# Side-chain swaps in a nanobody against levodione reductase

The target was levodione reductase, a bacterial enzyme of the short-chain dehydrogenase/reductase family. The site had two main parts: a loop and helical stretch where a phenylalanine lay near several acidic residues, and a largely helical region rich in methionine, valine and leucine.

Target sequence: MKIDFTGKVALITGAGSGMGLATAEAFLDAGASVVLSGNNYESIKEQADRLSAKGKTLALKCDVSNEQEVKALIENTVKEFGRIDAAYNNAGIMPPFAEIAEADTEDFISVHDVNLKGVWLCVKYQVQQMLKQGSGTIVNCASMGAIDGVAGRTIYCSTKHGVVGITKSAALEYASKGIRINAVCPGVIDTPMVSTMLTGEADVLNALINQVPIKRLGRADEIAQAVLWLSSEASSFVVGHSLVVDGGITIQ

The binder was a 120-residue nanobody, starting from this sequence: QVQLVESGGALVQPGGSLRLSCAASGRTSSIYGTRWYRQAPGKEREWVAYINWKSTKILYEDSVKGRFTISRDDARNTVYLQMNSLKPEDTAVYYCAAGVDYFYIDVTYWGQGTQVTVSS

Computed backbone of the complex, before any changes:
């Protein structure tokens, strides 16, 4: 079954690469108009221009940790397209590995500002708009680190567990008002950054793959399809759910 | 892959000073932190000092605090251990170890070690 977003408007944060970009492309392939947002405007603009062959695109710069920029993102999306039907809150960062006794408090602050406060701000303003419409869907990008603990990742995992908390709580508030809010929890996904880092590192790549039951890394488009499903009428009874897409890594 | 080469180990008198160097080559941009360890004959390897990639987190084992200083030179991909007020109990092979972040796997790379001997 093909998911159809003809006449719909999708807003994606962190859309310049990886899962965000793949999701923007998947929404366009499904007939949506797409706002691509990211902190680096040049990168976002380049991708929006390339993807305009598939449908209407708009590039907007937004640092999701900045409330005024998030408010402007929603306002300018509505100014251009009149509505927001689906949002994918994908912007996030990961600090370098650090055991908690050795971790830098500055990294804690900066990562929480993007991964947790940023998602909270985006949901806040997206819901305000969707309430005016009486409809909408929001998908937050969590992680396998929202399900399991990961040694050396206390900063990252705390934010991603918090994203699940935001998802559940906000979903309960607005389900009766035509707004569904869910999360996707990706496992280890092969993005350009990951593939570049692992080039020439066969032993590391093999060790990573061996941790995943399906014995391969996920593709960005496999996450994108989950986001489309959670944003569509095919998932109309799915509320406050954290959908794990990880090749089996967290059920072991 | 990261390769680490320690240098600067020597024989010194008690109260003397040495500076150890840990030069990194290969994929050094993914190093998230570097540690110095030491191992005296017949003893377990013990941690001495830590510095993260931004030099914003620096930690020392209690017995070297105030005497040893760890630092980084990014241009040379080198971490230093300045050892002052050396004591006979500081005699050991000193190793540097670099943690490398491959996102979902961290790998520790070790140098070959450099001998420090403190005796009169």
């Amino acid at each position: 079954m093909k998911i159809d977003f003809t006449g719909k408007v999708a807003l994606i944060t962190g859309a310049g690469s990886g899962m965000g970009l793949a999701t923007a492309e998947a929404f366009l392939d499904a007939g949506a108009s797409v706002v691509l947002s990211g902190n680096n405007y040049e990168s976002i603009k380049e991708q929006a221009d390339r993807l305009s062959a598939k449908g209407k695109t708009l590039a907007l710069k937004c640092d999701v940790s900045n409330e005024q920029e998030v408010k402007a993102l929603i306002e300018n999306t509505v100014k251009e397209f009149g509505r927001i039907d689906a949002a994918y809150n994908n912007a996030g960062i990961m600090p370098p590995f650090a055991e908690i006794a050795e971790a830098d408090t500055e990294d804690f602050i900066s990562v929480h500002d993007v991964n947790l406060k940023g998602v909270w701000l985006c949901v806040k303003y997206q819901v305000q708009q969707m309430l005016k419409q009486g409809s909408g869907t929001i998908v937050n990008c969590a992680s396998m680190g929202a399900i399991d603990g990961v040694a050396g990742r206390t900063i990252y995992c705390s934010t991603k567990h918090g994203v699940v908390g935001i998802t559940k709580s906000a979903a309960l508030e607005y389900a009766s008002k035509g707004i569904r809010i869910n999360a996707v929890c990706p496992g280890v996904i092969d993005t350009p950054m990951v593939s570049t880092m692992l080039t020439g590192e066969a032993d590391v790549l093999n060790a990573l793959i061996n941790q995943v039951p399906i014995k391969r890394l996920g593709r960005a488009d496999e996450i994108a399809q989950a986001v489309l499903w959670l944003s569509s009428e095919a998932s109309s009874f799915v509320v406050g759910h954290s959908l794990v897409v990880d090749g089996g890594i967290t059920i072991q | 892959q990261v390769q680490l080469v320690e240098s600067g180990g020597a024989l010194v008198q008690p109260g003397g000073s040495l500076r150890l160097s840990c030069a990194a080559s290969g994929r050094t941009s993914s190093i998230y932190g570097t540690r110095w360890y030491r191992q005296a004959p017949g003893k377990e390897r013990e941690w001495v000092a830590y510095i993260n990639w931004k030099s914003t987190k620096i930690l020392y084992e209690d017995s070297v605090k105030g005497r040893f200083t760890i630092s980084r030179d990014d241009a040379r991909n080198t971490v230093y251990l300045q050892m002052n007020s050396l004591k006979p109990e500081d005699t050991a092979v000193y190793y540097c170890a670099a943690g490398v972040d491959y996102f979902y796997i961290d790998v520790t790379y070790w140098g070959q070690g450099t001998q420090v001997t403190v005796s009169s």

All structures and binding effects described here were predicted by computation, and none was measured. Residues are numbered sequentially along each chain rather than by an antibody scheme. Each candidate carried one swap in a binding loop (CDR1, CDR2 or CDR3) and was compared with the incumbent, the best design up to that point.

## D106→A

D106→A in CDR3 outperformed the starting design in silico and became the incumbent. Both aspartate and alanine rested against target F97, so the gain may have come from removing a charge beside a nonpolar ring. Neighbours also adjusted: binder F103 reached target M94, while binder Y104 gained contact with target V194 and a hydrogen bond to the backbone of target I189. Binder R27 lost its bond to the backbone of target T196.

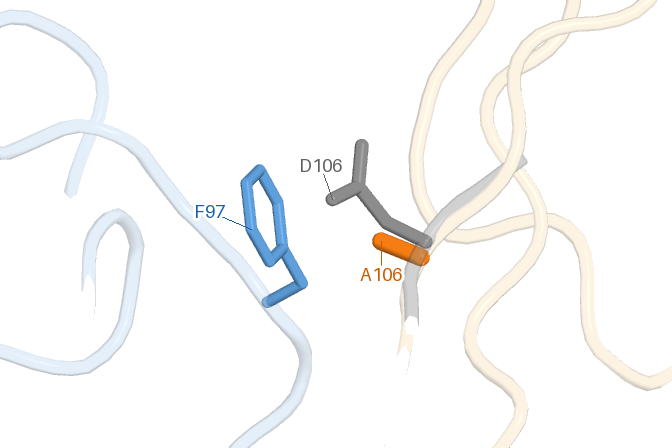
D106→A beside target F97, with the old side chain in gray, the new one in orange and the target in blue. Here and below, any dashes link polar atoms that lie close in one sampled model; the discussion ignores those that don't recur across predictions.

## S30→L

With S30→L in CDR1, the modelled interaction got stronger, and the swap was carried forward. Serine had no stable partner, whereas leucine reached target M197. Covering part of that greasy methionine with a nonpolar side chain plausibly supplied the benefit.

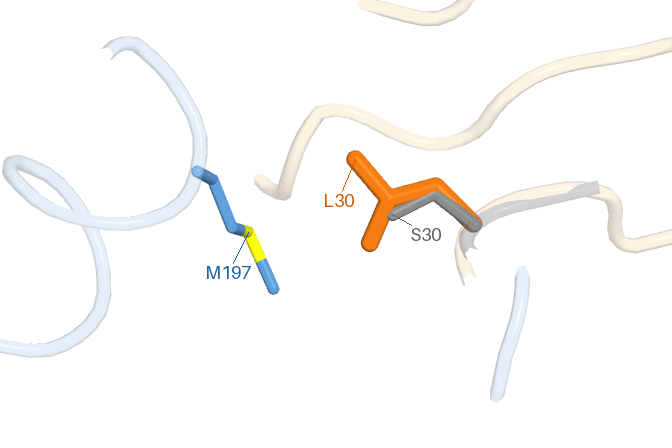
S30→L with target M197.

## F103→G

F103→G in CDR3 ranked about level with the incumbent and was not kept. Removing the ring erased contacts with target M94, M193, V194 and M197, and binder Y104 lost its bond to target I189. The backbone hydrogen bond to target R153, which needed no side chain, survived. The contacts did not explain why losing so much packing cost so little.

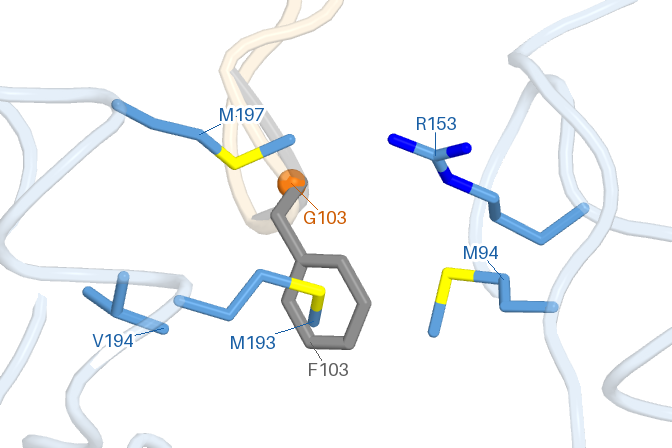
F103→G among target M94, R153, M193, V194 and M197.

## K54→R

K54→R in CDR2 left the ranking essentially unchanged, so lysine stayed. Both residues formed salt bridges with target D104 and D107, suggesting that either positive group suited this acidic pair.

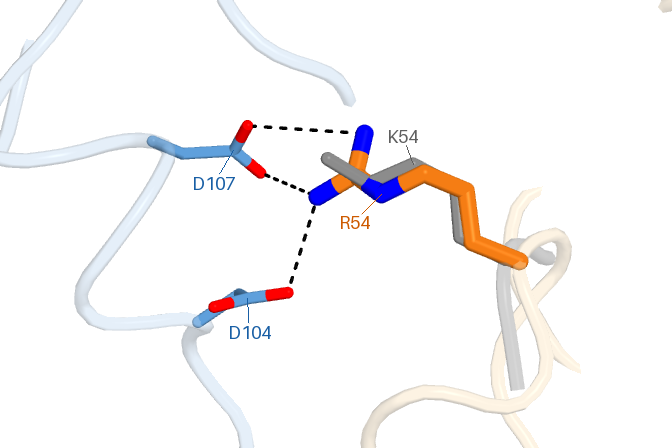
K54→R with target D104 and D107.

## F103→R

The F103→R candidate roughly matched the incumbent in silico and did not replace it. Arginine kept the backbone bond to target R153 and lay against target M193 and M197, probably using its hydrocarbon stem. Contacts with target M94 and V194 disappeared, as did the bond from binder Y104 to target I189. As with glycine, the backbone seemed to matter more than the side chain.

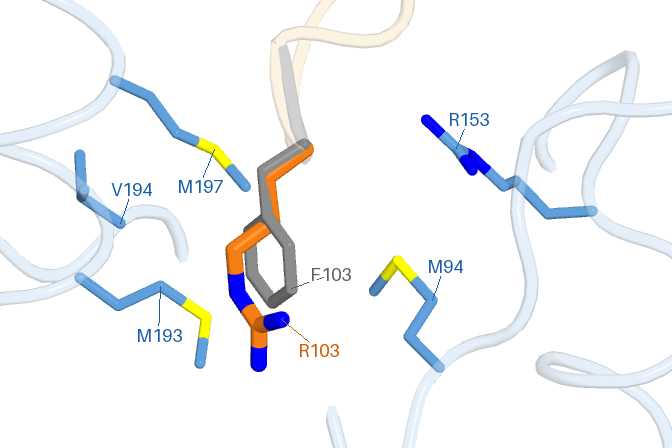
F103→R among target M94, R153, M193, V194 and M197.

## Y102→R

Y102→R in CDR3 ranked far worse. Tyrosine had nestled against target L198, E201 and V204 and hydrogen-bonded to that glutamate. Arginine might look like a natural partner for the acid, but this candidate could not be placed reliably on the target. The likely loss was a ring that served nonpolar and polar neighbours together.

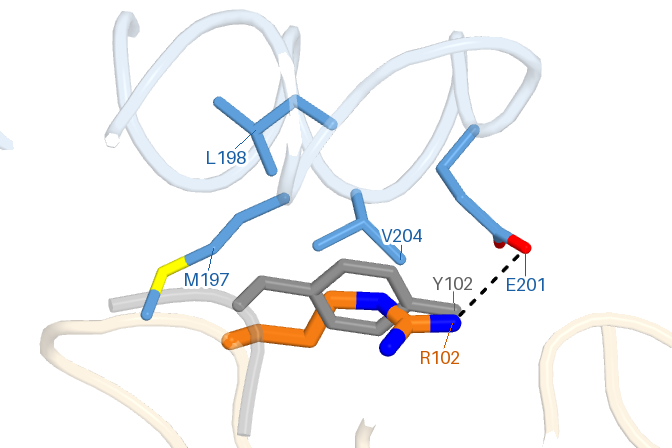
Y102→R near target M197, L198, E201 and V204.

## Y50→G

The modelled interaction got weaker with Y50→G in CDR2. Tyrosine had leaned on target E102, while glycine made no lasting contact. The ring may have helped seat this glutamate, which also paired with binder R35.

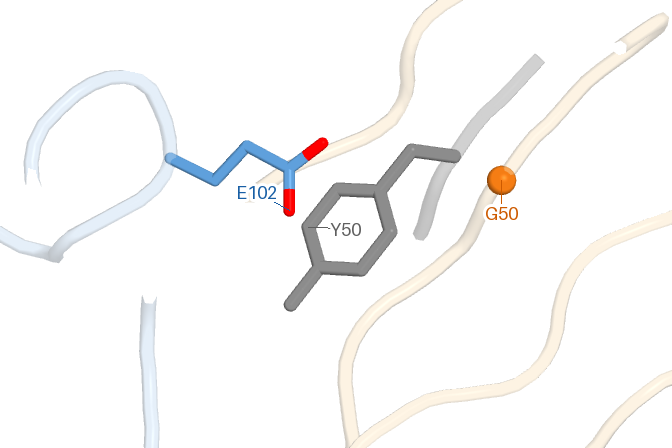
Y50→G beside target E102.

## A106→Y

A106→Y underperformed in silico, and alanine was retained. Tyrosine still touched target F97 and added packing and a hydrogen bond with target R153. Elsewhere, CDR3 gained contacts with target V150, V188 and V204, but binder F103 lost target M197, and binder Y104 lost target V194 and its bond to target I189. The bulky ring apparently pushed the loop into a less favorable arrangement despite the added contacts.

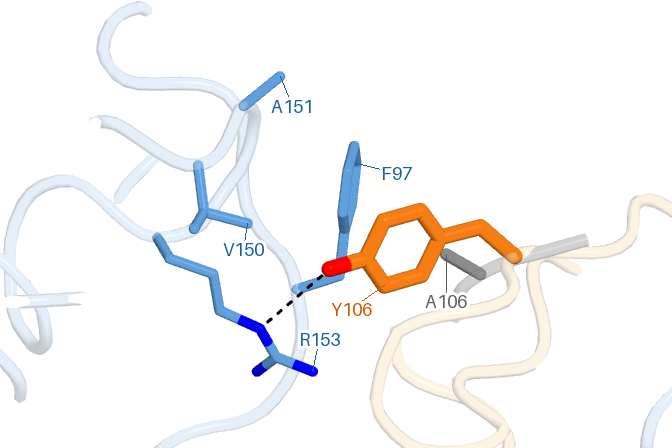
A106→Y with target F97, V150, A151 and R153.

## Y32→N

Y32→N in CDR1 underperformed by a wide margin in silico. Tyrosine had lain against target F97, and with asparagine no dependable binding geometry emerged. A short polar amide was probably a poor substitute for a broad ring beside phenylalanine.

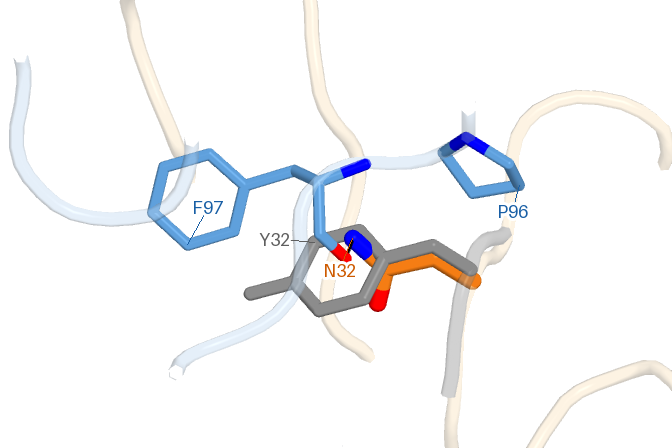
Y32→N near target P96 and F97.

## F103→Y

F103→Y made no appreciable difference to the ranking, and the incumbent stood. Tyrosine preserved the packing with target M94, M193, V194 and M197 and the backbone bond to target R153. Its added hydroxyl appeared to be tolerated without finding a use.

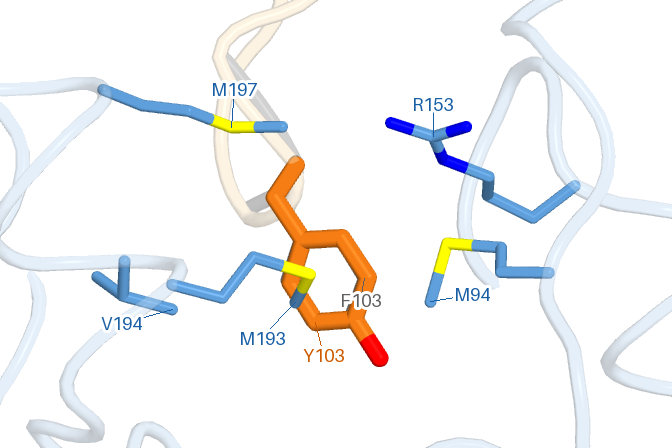
F103→Y among target M94, R153, M193, V194 and M197.

## Y102→E

After Y102→E, the modelled interaction got much weaker, and the complex had no trustworthy arrangement. Glutamate removed the ring that had covered target L198 and V204 and could have repelled target E201. Since arginine also fared badly, losing tyrosine was a better common explanation than the sign of the charge.

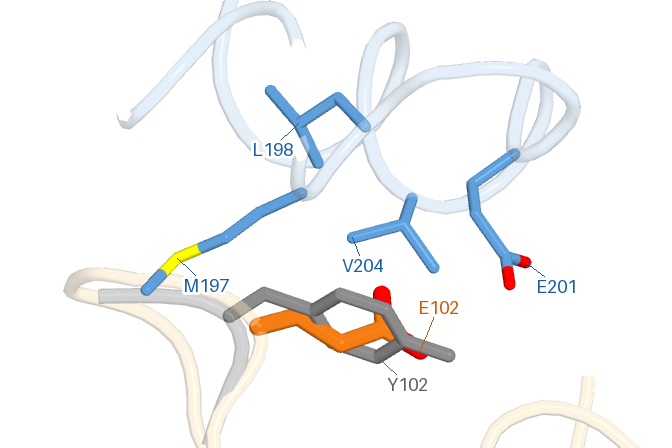
Y102→E, overlaid on the earlier design's pose, near target M197, L198, E201 and V204.

## Y50→R

Y50→R ranked worse than the incumbent. Arginine maintained contact with target E102 and added a salt bridge to it, but binder L30 lost contact with target M197. A salt bridge must repay the cost of stripping water from its charges, and this one may not have. Together with the glycine result, this suggested a preference for the ring.

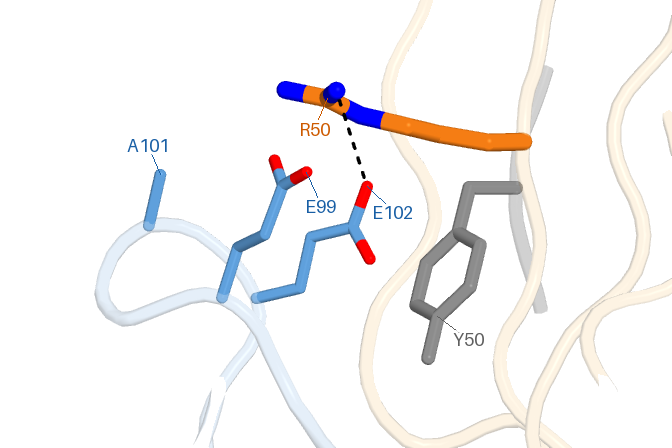
Y50→R with target E99, A101 and E102.

## L59→K

In silico, L59→K in CDR2 underperformed. Leucine had sat against target E102, which lysine only grazed despite its complementary charge. Binder K57 shifted from target E102 to D104, and binder T56 lost its hydrogen bond to that aspartate. Nonpolar packing seemed more useful here than another positive charge.

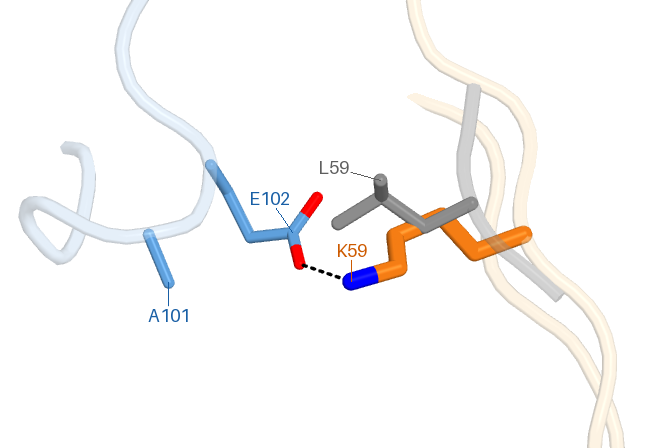
L59→K beside target A101 and E102.

## Y104→I

Y104→I in CDR3 weakened the modelled interaction. Isoleucine still met target V188 and L208, but lost target V194 and could not hydrogen-bond to the backbone of target I189. Neighbouring binder residues gained contacts with target V188, M197 and L208 while losing one with M193. Tyrosine's reach and polar tip probably offered something that hydrophobicity alone could not.

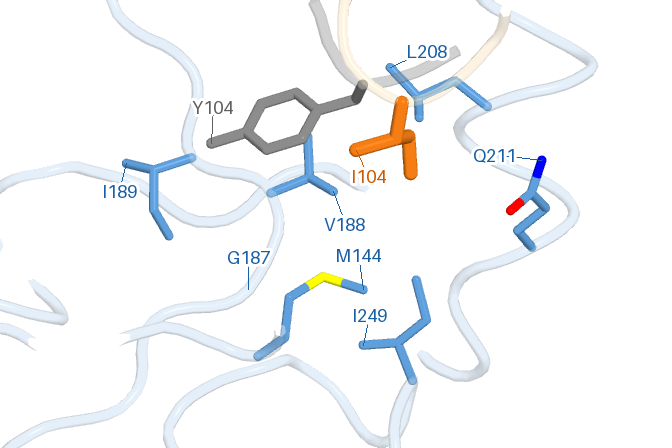
Y104→I amid target residues including V188, I189 and L208.

## D101→S

The candidate with D101→S in CDR3 ranked far worse. Aspartate had formed a salt bridge with target R153, touched target F97 and hydrogen-bonded to its backbone. With serine, the binder's placement became uncertain. A shorter, neutral side chain presumably could not tie those two target loops together.

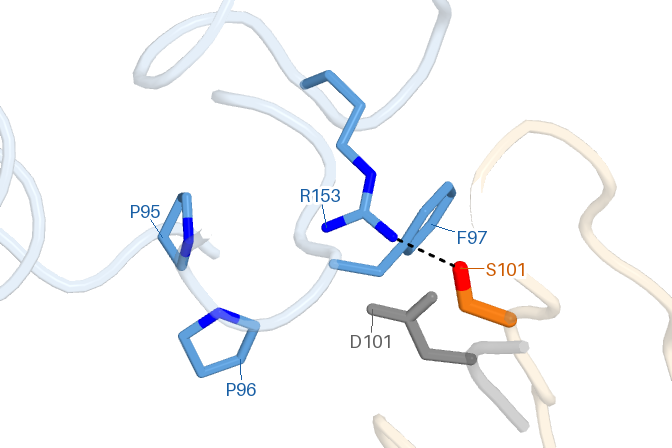
D101→S near target P95, P96, F97 and R153.

## K57→I

K57→I in CDR2 made the modelled interaction much weaker. Lysine had rested on target E102, whereas the isoleucine candidate gave no reliable complex to inspect. Isoleucine branches next to the backbone and may have fitted poorly where a slender, flexible chain had lain.

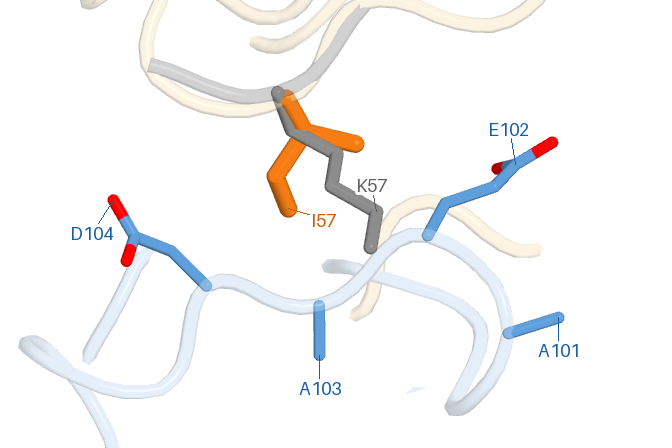
K57→I, overlaid on the earlier design's pose, near target A101, E102, A103 and D104.

## K57→M

K57→M ranked better and became the incumbent. Methionine kept the contact with target E102 and extended across target A103 and D104. Lysine's charge therefore seemed dispensable. Because isoleucine is also nonpolar, the advantage probably depended on methionine's long, unbranched shape.

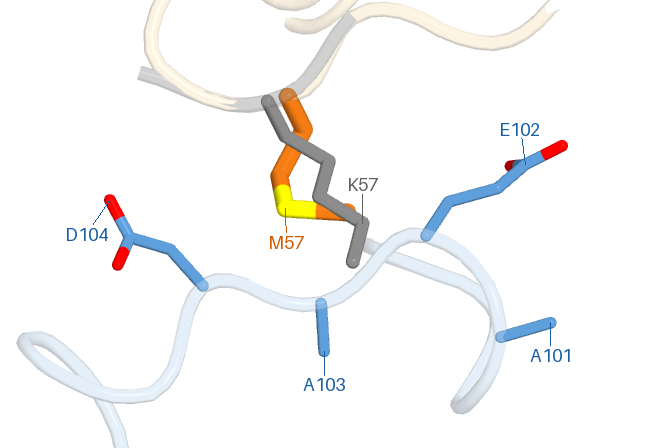
K57→M with target A101, E102, A103 and D104.

## The design with S30→L/K57→M/D106→A

The best design overall combined S30→L/K57→M/D106→A. It ranked far better than the start, and its interface was predicted with confidence.

Final sequence: QVQLVESGGALVQPGGSLRLSCAASGRTSLIYGTRWYRQAPGKEREWVAYINWKSTMILYEDSVKGRFTISRDDARNTVYLQMNSLKPEDTAVYYCAAGVDYFYIAVTYWGQGTQVTVSS

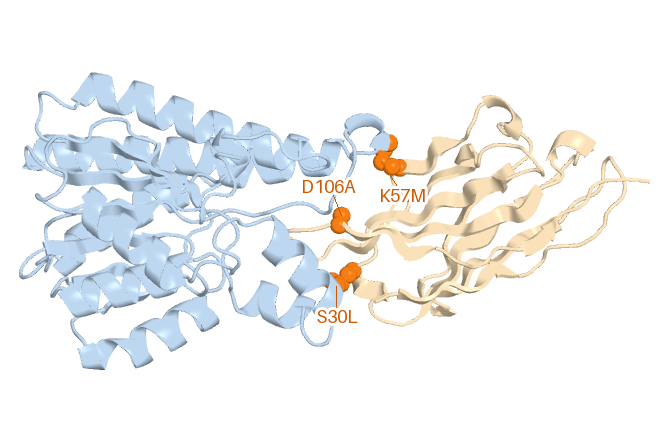
The whole final complex, with the target in pale blue, the binder in pale orange and the side chains changed by S30→L/K57→M/D106→A as orange spheres.

## What this target wanted from a binder

The predictions favored keeping three binder anchors: the ring of Y32 against target F97, the carboxylate of D101 between target R153 and the F97 backbone, and Y102 against target L198, E201 and V204. They also preferred a hydrogen-bonding tyrosine at binder position 104, leucine at 30 to cover target M197, and a small, neutral alanine at binder position 106.

Around target E102, the predictions favored packing from binder Y50, L59 and the flexible M57. Either lysine or arginine served at binder position 54, facing target D104 and D107. Binder position 103 accepted very different side chains, all of which kept its backbone hydrogen bond.

The changes to avoid, by these predictions, were replacing the binder's anchors, removing the ring at 50 or 104, adding bulk at 106, branching near the backbone at 57, and putting a positive charge at 50, 59 or 102 merely because a target glutamate lay nearby.